Target, a bacterial peroxiredoxin: MRKKKIIDGNKVSLQGIIVPADWDHKGNVVAYTLSTFDEKEYRIDPESENPSVVKFIGEKVFINGILIKKEHKSYLFVDTIWSF

Starting nanobody binder, numbered sequentially along its chain: QVQLVESGGGLVQAGGSLRLSCAASGIKDDVLMTAWYRQDPGKQRALVARILNDYLTYYDDSVKGRFTISRDNAKNTVHLQMNSLKPEDTAVYYCNAFDRREIRSYWGQGTQVTVSS

In silico complex, binder last:
Amino acid sequence: MRKKKIIDGNKVSLQGIIVPADWDHKGNVVAYTLSTFDEKEYRIDPESENPSVVKFIGEKVFINGILIKKEHKSYLFVDTIWSF
Amino acid sequence: QVQLVESGGGLVQAGGSLRLSCAASGIKDDVLMTAWYRQDPGKQRALVARILNDYLTYYDDSVKGRFTISRDNAKNTVHLQMNSLKPEDTAVYYCNAFDRREIRSYWGQGTQVTVSS
Repeated sequence: MRKKKIIDGNKVSLQGIIVPADWDHKGNVVAYTLSTFDEKEYRIDPESENPSVVKFIGEKVFINGILIKKEHKSYLFVDTIWSF
Repeated sequence: QVQLVESGGGLVQAGGSLRLSCAASGIKDDVLMTAWYRQDPGKQRALVARILNDYLTYYDDSVKGRFTISRDNAKNTVHLQMNSLKPEDTAVYYCNAFDRREIRSYWGQGTQVTVSS
């Protein structure tokens, strides 16, 4: 039986807007990025278990999360998210 | 039904300017984001510029200071002002609009921009 794991990585607090980053051939969004106000982009880790990421698309958000490196790329694992 | 129509492409000399336009219909009030992508032969589409809610912009580093994205709410159109054009800017440019209600994007058919040296 598998329990939720603690995600190892650097804890971060970020502000920005969640935007679509990738699409399938039908135009459905399959990946998202947090675009920060200082013009940095953080790909959202698809393993984030927070379904509210989708409902916040396009809104200004504050995110507490964890930066994870996978194969020389950084991903943002979303822990908490709220609009402001 | 959603329809995006690009216009404003063409042939221009290096150092010149073009203004691309994208008229959107069928997705009023739910379009949170529009963007311009470019596609080179044999490559995936790459983001050039994005505007959210009529004011929050993002630009690829290669076009900062030369390109400006803007939205005209009165005409429900988005524009890409392309100044100081270089031969490297030659590509097909596509308009993309994100429909929040459907959680999907729509694409235009593209407009060719050709910059000669």

All structures and binding effects here come from computation rather than measurement.

## Candidate 1

Q: The starting binder has no reliable pose, so the contacts of its CDR2 residue Tyr58 are unknown. Quick sanity check on Tyr58 to Trp: gain, loss, or wash?

A: A predicted loss. The variant cannot be placed reliably either, so contacts offer no explanation. The starting design remains the incumbent, the best so far.

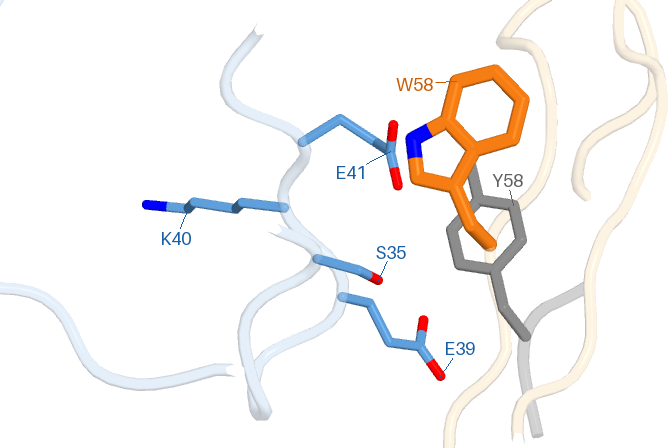
Tyr58 to Trp (old side chain gray, new orange), with target Ser35, Glu39 and Glu41 in blue. The close-ups each come from a single predicted structure, whose polar contacts are dashed; the text goes by what most predictions agree on, which may be fewer bonds.

## Candidate 2

Q: At the same binder position, its contacts still unknown, what does Tyr58 to Arg do to binding?

A: It strengthens predicted binding, and this candidate becomes the incumbent. A pose emerges in which Arg58 lies against target Glu39 and Glu41, hydrogen bonding to the former's backbone and forming a salt bridge with the latter. A positive charge probably suits this acidic patch better than an aromatic ring.

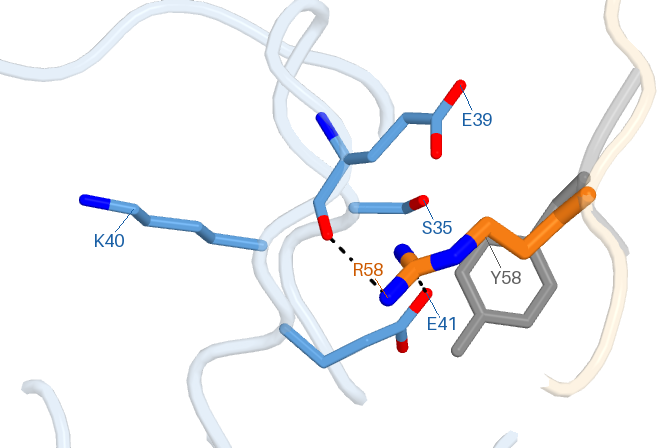
Tyr58 to Arg, with target Ser35, Glu39 and Glu41.

## Candidate 3

Q: Binder Met33 rests on target Val19 and Pro20, Arg50 bonds to target Ser35 and Glu41, and Tyr55 grazes target Lys60. For Met33 to Trp, Arg50 to Ser and Tyr55 to Met together, which way does binding move, if at all?

A: Sharply downward in the prediction, with no dependable pose. Crowding by tryptophan or loss of the Arg50 salt bridge could be responsible, but the edits cannot be separated.

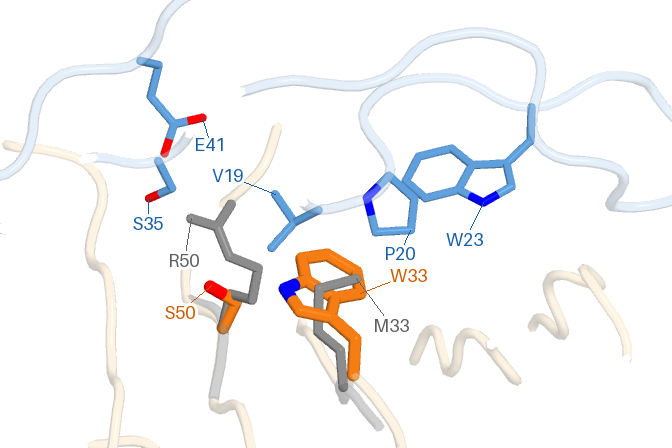
Met33 to Trp and Arg50 to Ser, overlaid on the incumbent's pose, with target Val19, Pro20, Ser35 and Glu41.

## Candidate 4

Q: In the binder's CDR3, Ile103 touches target Val29. Quick check on Ile103 to Arg: gain, loss, or wash?

A: A predicted gain, and the edit is kept. Arg103 lies against target Val54, and its backbone hydrogen bonds to that of target Val29. A backbone bond does not require arginine, so the side chain may help indirectly, by changing how the loop sits.

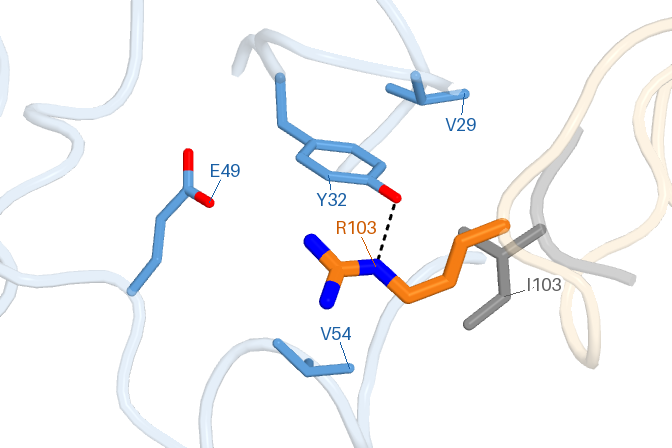
Ile103 to Arg, with target Val29, Glu49 and Val54.

## Candidate 5

Q: Binder Leu52 and Leu56 touch target Ile17, while Arg104 meets target Gly27 and Asn28 and hydrogen bonds to the Lys26 backbone. What do Leu52 to Ala, Leu56 to Lys and Arg104 to Glu do to binding?

A: They greatly weaken predicted binding, and the pose becomes uncertain. Reduced hydrophobic cover for target Ile17 and the charge reversal are both plausible causes. The incumbent stays.

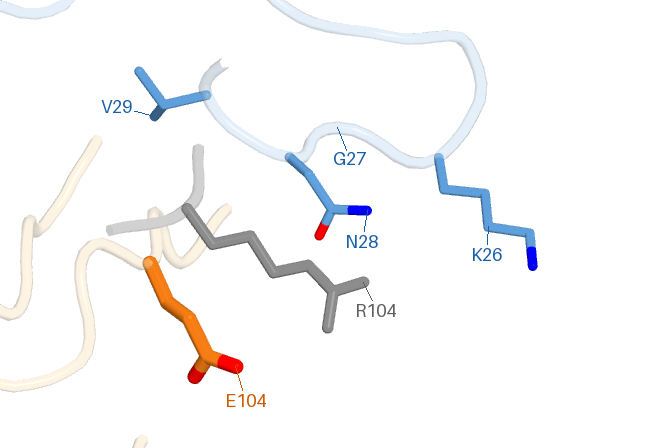
Arg104 to Glu, with target Lys26, Gly27 and Asn28.

## Candidate 6

Q: Binder Arg103 contacts target Val54 and the Val29 backbone. For Arg103 to Asp, what is the direction of any change in binding?

A: Downward: modelled binding deteriorates badly, leaving no trustworthy pose. Isoleucine and arginine both offer nonpolar carbons to the target's valines, whereas short, negative aspartate probably fits poorly and may be repelled by nearby target Glu49.

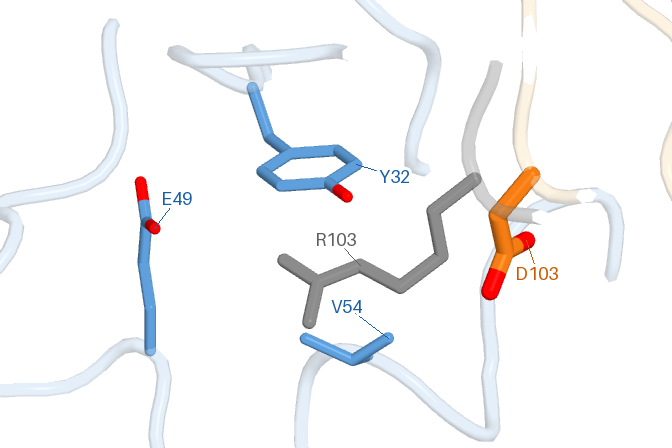
Arg103 to Asp, with target Tyr32, Glu49 and Val54.

## Candidate 7

Q: Binder Leu52 touches target Ile17, and Arg100 lies on target Ile57 while forming a salt bridge with Glu59. Quick check on Leu52 to Phe with Arg100 to Pro: gain, loss, or wash?

A: A computed loss. Phe52 still reaches target Ile17, but Pro100 makes no lasting contact. The hydrogen bonds from binder Arg58 to target Ser35 and from Arg103 to target Val29 also disappear. Proline may hurt by removing the charge and reshaping CDR3, though it is not tested alone.

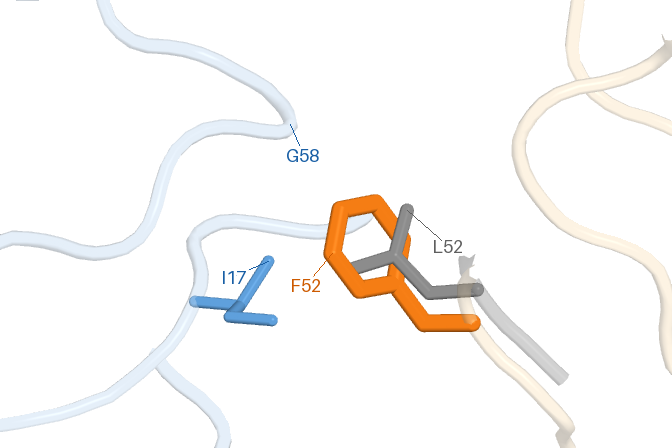
Leu52 to Phe, with target Ile17 and Gly58.

## Candidate 8

Q: Binder Arg104 contacts target Gly27, Asn28 and the Lys26 backbone. What does Arg104 to Lys do to binding?

A: Nothing notable; predicted binding holds steady and the incumbent stays. Lys104 retains only the contact with target Gly27, suggesting that arginine's hydrogen bond to target Lys26 is dispensable.

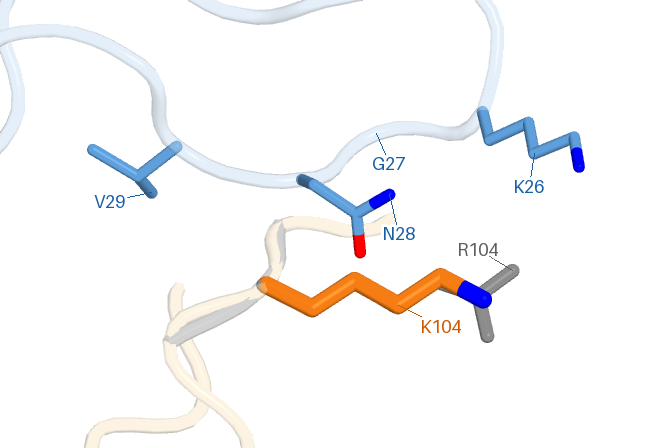
Arg104 to Lys, with target Lys26, Gly27 and Asn28.

## Candidate 9

Q: Binder Phe98 nestles against target Pro20, Val29 and Ile57. For Phe98 to His, which way does binding move, if at all?

A: Downward: predicted binding deteriorates. His98 touches only target Pro20, and neighboring contacts rearrange, with binder Arg103 losing its backbone bond. The smaller, more polar ring probably covers this hydrophobic patch less well.

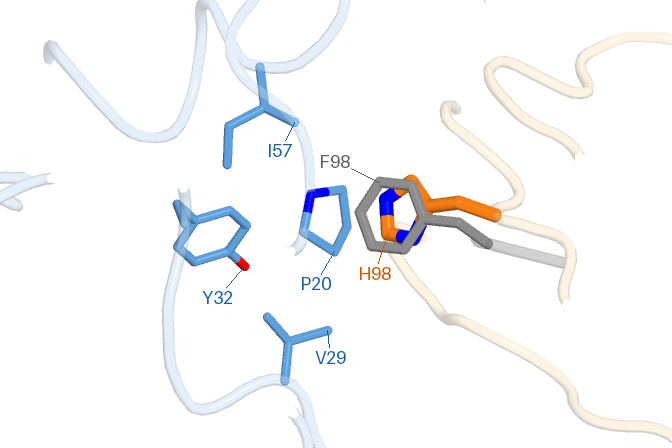
Phe98 to His, with target Pro20, Val29 and Ile57.

## Candidate 10

Q: Binder Arg50 engages target Val19, Ser35 and Glu41, while Ser105 hydrogen bonds to target Trp23 and the Gly27 backbone. Arg50 to Leu with Ser105 to Arg: gain, loss, or wash?

A: A large predicted loss, with no convincing pose. Leucine cannot replace Arg50's hydrogen bond or salt bridge, and a bulky charged residue may fit badly beside target Trp23. Either could account for the drop.

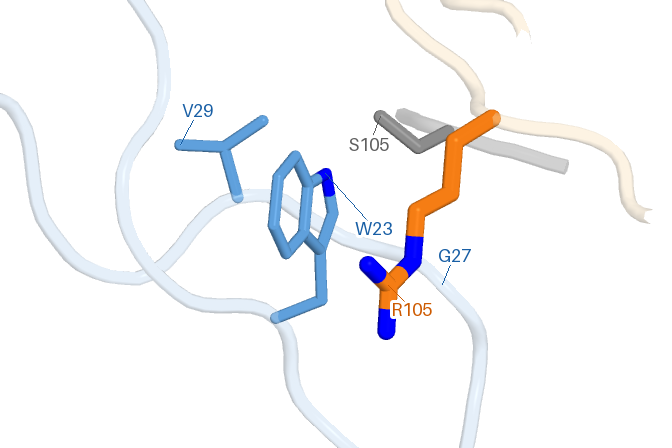
Ser105 to Arg, with target Trp23, Gly27 and Val29.

## Candidate 11

Q: Binder Leu56 touches target Ile17, Arg104 meets target Lys26 through Asn28, and Ser105 meets target Trp23 and Gly27. What do Leu56 to Tyr, Arg104 to Lys and Ser105 to Met do to binding?

A: They strengthen predicted binding, and all three enter the incumbent. Tyr56 spans target Ile17, Phe37 and Lys60. Met105 keeps the backbone bond to target Gly27 and fits against Pro20, Trp23 and Val29. Lys104 touches only target Gly27 and was neutral alone, so broader packing at 56, 105 or both probably explains the gain.

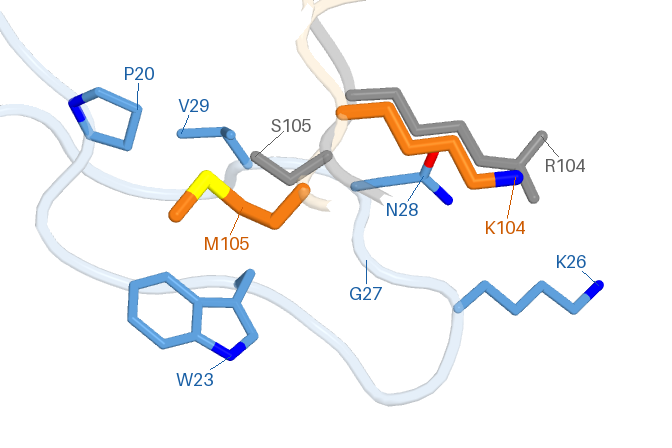
Ser105 to Met and Arg104 to Lys, with target Pro20, Trp23, Gly27 and Val29.

## Candidate 12

Q: Binder Arg100 rests on target Ile57 and pairs with target Glu59. For Arg100 to Tyr, what is the direction of any change?

A: Downward: computed binding weakens. Tyr100 only brushes target Ile57, and the salt bridge is gone. Together with the proline variant, this suggests that the position benefits from a flexible, positive side chain.

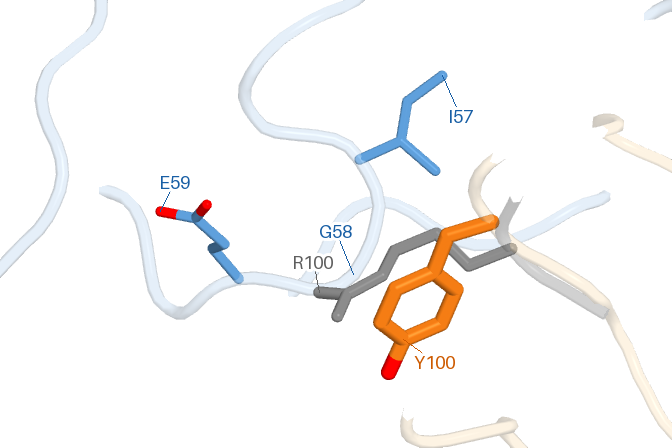
Arg100 to Tyr, with target Ile57, Gly58 and Glu59.

## Candidate 13

Q: Binder Asn53 hydrogen bonds to the backbone of target Gly58, and Arg100 engages target Ile57 and Glu59. Quick check on Asn53 to Asp with Arg100 to Lys: gain, loss, or wash?

A: A predicted gain, and both edits carry forward. Lys100 preserves the packing and salt bridge while adding hydrogen bonds to the target backbone at Lys55 and Ile57. Asp53 has no persistent contact, and binder Met33 leaves target Pro20. Lysine's new bonds offer a plausible reason, but neither edit is isolated.

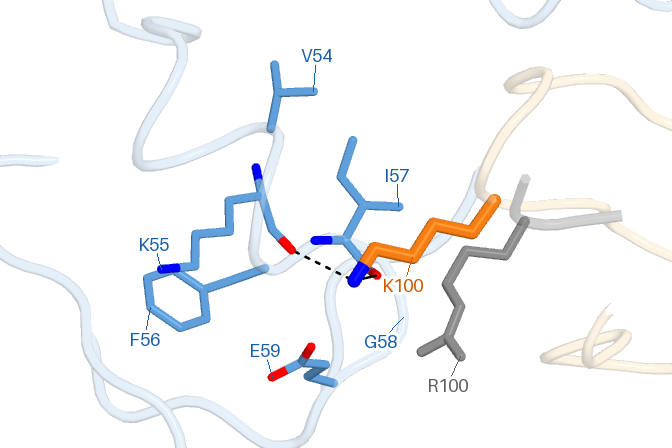
Arg100 to Lys, with target Lys55, Ile57 and Glu59.

## Candidate 14

Q: Binder Phe98 covers target Pro20, Val29 and Ile57, whereas binder Arg101 and Glu102 have no regular partners on the target. What do Phe98 to His, Arg101 to Ser and Glu102 to Thr do to binding?

A: They weaken predicted binding severely. His98 touches target Pro20 and hydrogen bonds to target Tyr32 but leaves Val29 and Ile57. Ser101 and Thr102 remain unengaged, and binder Lys104 loses target Gly27. Poorer hydrophobic packing probably contributes.

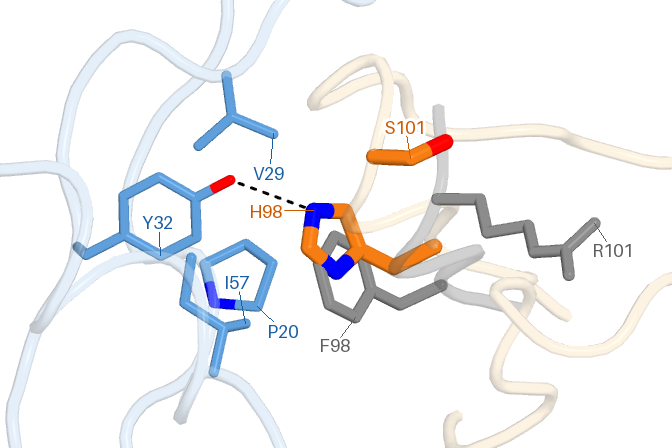
Phe98 to His and Arg101 to Ser, with target Pro20, Val29, Tyr32 and Ile57.

## Candidate 15

Q: The incumbent's Phe98 still covers target Pro20, Val29 and Ile57. For Phe98 to His alone, which way does binding move, if at all?

A: Downward in the prediction. His98 again bonds to target Tyr32, apparently too little to repay the lost packing, and binder Arg50 and Tyr56 lose hydrogen bonds. The drop is smaller than in candidate 14, suggesting that the edits at 101 and 102 added a cost that their own contacts do not explain.

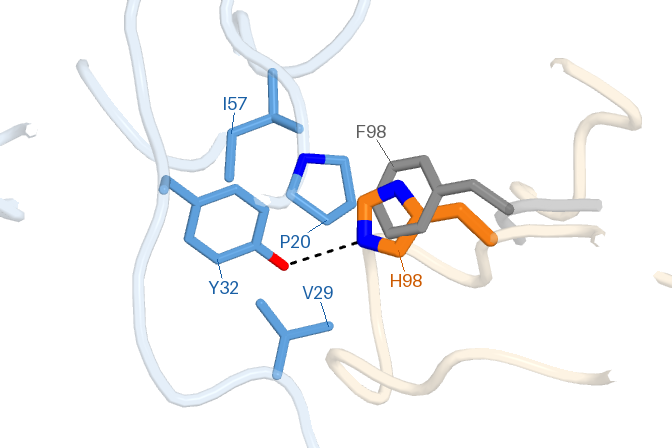
Phe98 to His, with target Pro20, Val29, Tyr32 and Ile57.

## Candidate 16

Q: Binder Tyr56 spans target Ile17, Phe37 and Lys60; Lys100 bonds to target Lys55, Ile57 and Glu59; and Met105 sits by target Trp23. Tyr56 to Asp, Lys100 to Arg and Met105 to Arg: gain, loss, or wash?

A: A heavy predicted loss, and the binder can no longer be placed reliably. Earlier incumbents tolerated Arg100, so the likelier problem is putting charges at 56 and 105, against largely hydrophobic surfaces.

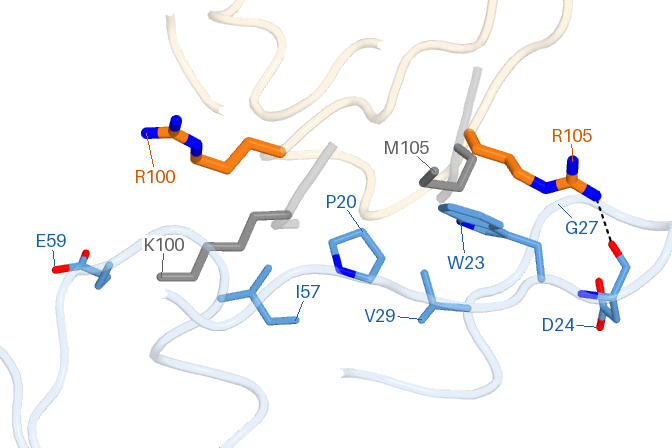
Met105 to Arg and Lys100 to Arg, with target Pro20, Trp23, Ile57 and Glu59.

## Candidate 17

Q: Binder Leu52 leans on target Ile17. What does Leu52 to Thr do to binding?

A: Nothing notable; modelled binding holds steady, and the incumbent keeps leucine. Thr52 only skims target Ile17, which may matter little because binder Tyr56 also covers that residue.

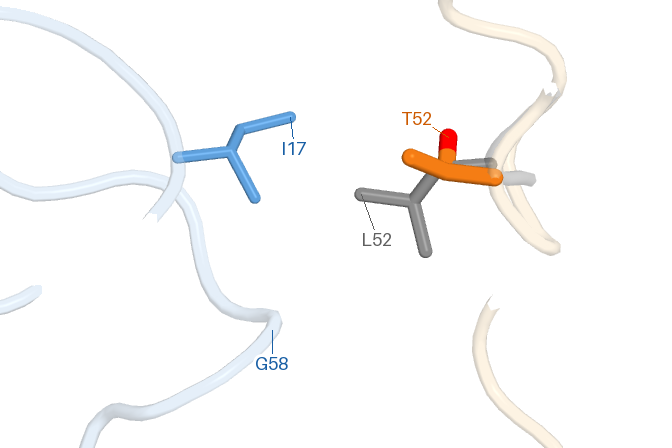
Leu52 to Thr, with target Ile17 and Gly58.

## Candidate 18

Q: Binder Tyr55 grazes target Lys60, Arg58 forms salt bridges with target Glu39 and Glu41, and Lys104 touches target Gly27. For Tyr55 to Lys, Arg58 to Tyr and Lys104 to Glu, what is the direction of any change?

A: Steeply downward in the prediction. The pose shifts: Tyr58 merely rests against target Glu41, while Lys55 and Glu104 hold no stable contacts. Losing Arg58's charge pairing probably contributes, even though binder Arg50 gains a salt bridge to target Glu41.

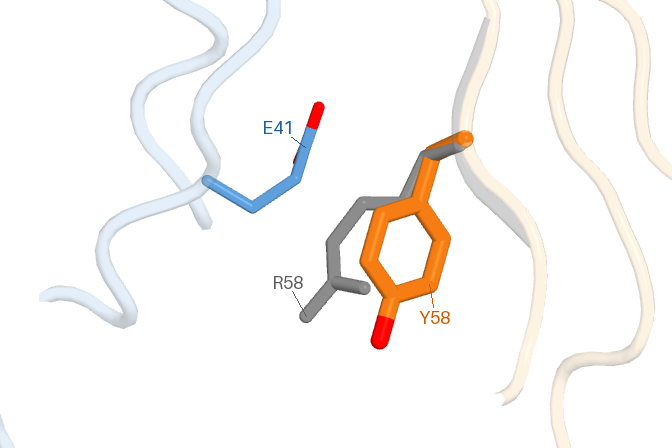
Arg58 to Tyr, with target Glu41 and the incumbent overlaid on the candidate's pose.

## Candidate 19

Q: Binder Arg50 meets target Val19 and Ser35, Tyr55 brushes target Lys60, and Arg58 pairs with target Glu39 and Glu41. Arg50 to Lys, Tyr55 to Trp and Arg58 to Phe: gain, loss, or wash?

A: A large predicted loss. Lys50 bonds to target Ser35 and Glu41, and Trp55 lies on target Ile17 and Lys60, but binder Tyr56 loses its hold on that lysine. Phe58 touches only target Glu41. An uncharged ring at the acidic patch is again a likely cause, although the other edits may share the blame.

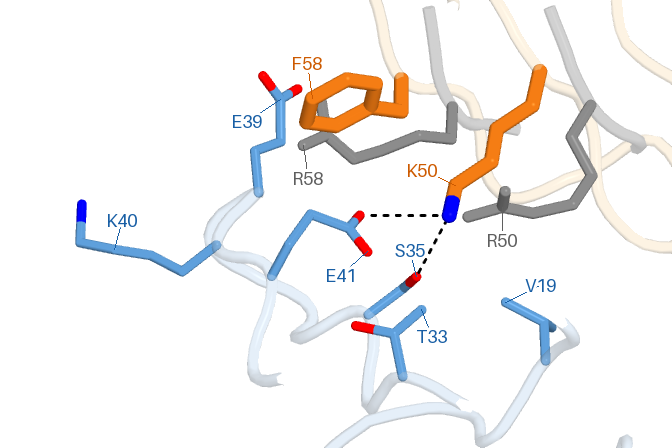
Arg58 to Phe and Arg50 to Lys, with target Ser35, Glu39 and Glu41.

## What the target favors

The best design overall is candidate 13: QVQLVESGGGLVQAGGSLRLSCAASGIKDDVLMTAWYRQDPGKQRALVARILDDYYTRYDDSVKGRFTISRDNAKNTVHLQMNSLKPEDTAVYYCNAFDKRERKMYWGQGTQVTVSS

It carries Asn53 to Asp, Leu56 to Tyr, Tyr58 to Arg, Arg100 to Lys, Ile103 to Arg, Arg104 to Lys and Ser105 to Met. It is predicted to bind far better than the start, with moderate confidence in the interface.

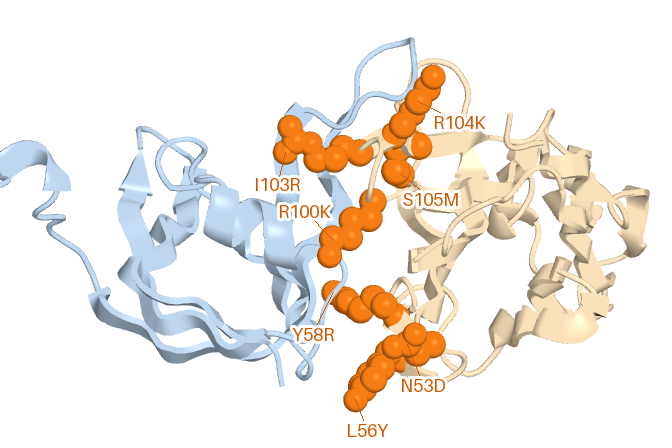
The final complex, with the target pale blue, the binder pale orange and side chains that differ from the start as orange spheres.

The predictions favor positive binder side chains facing the target's glutamates: arginine at 58 for Glu39 and Glu41, and lysine or arginine at 100 for Glu59. Arginine is also preferred at binder position 103, beside target Val54.

They also favor broad nonpolar packing: Phe98 on target Pro20, Val29 and Ile57 and, on the evidence of combined edits, Met105 by target Trp23 and Tyr56 over target Ile17 and Phe37. Binder position 52 tolerates threonine, and 104 accepts arginine or lysine.

Single edits argue against aromatic rings at 58, histidine at 98, tyrosine at 100 and aspartate at 103. Less certainly, because the edits came in groups, the predictions disfavor replacing binder Arg50, placing a charge at 56 or 105, or making 104 acidic.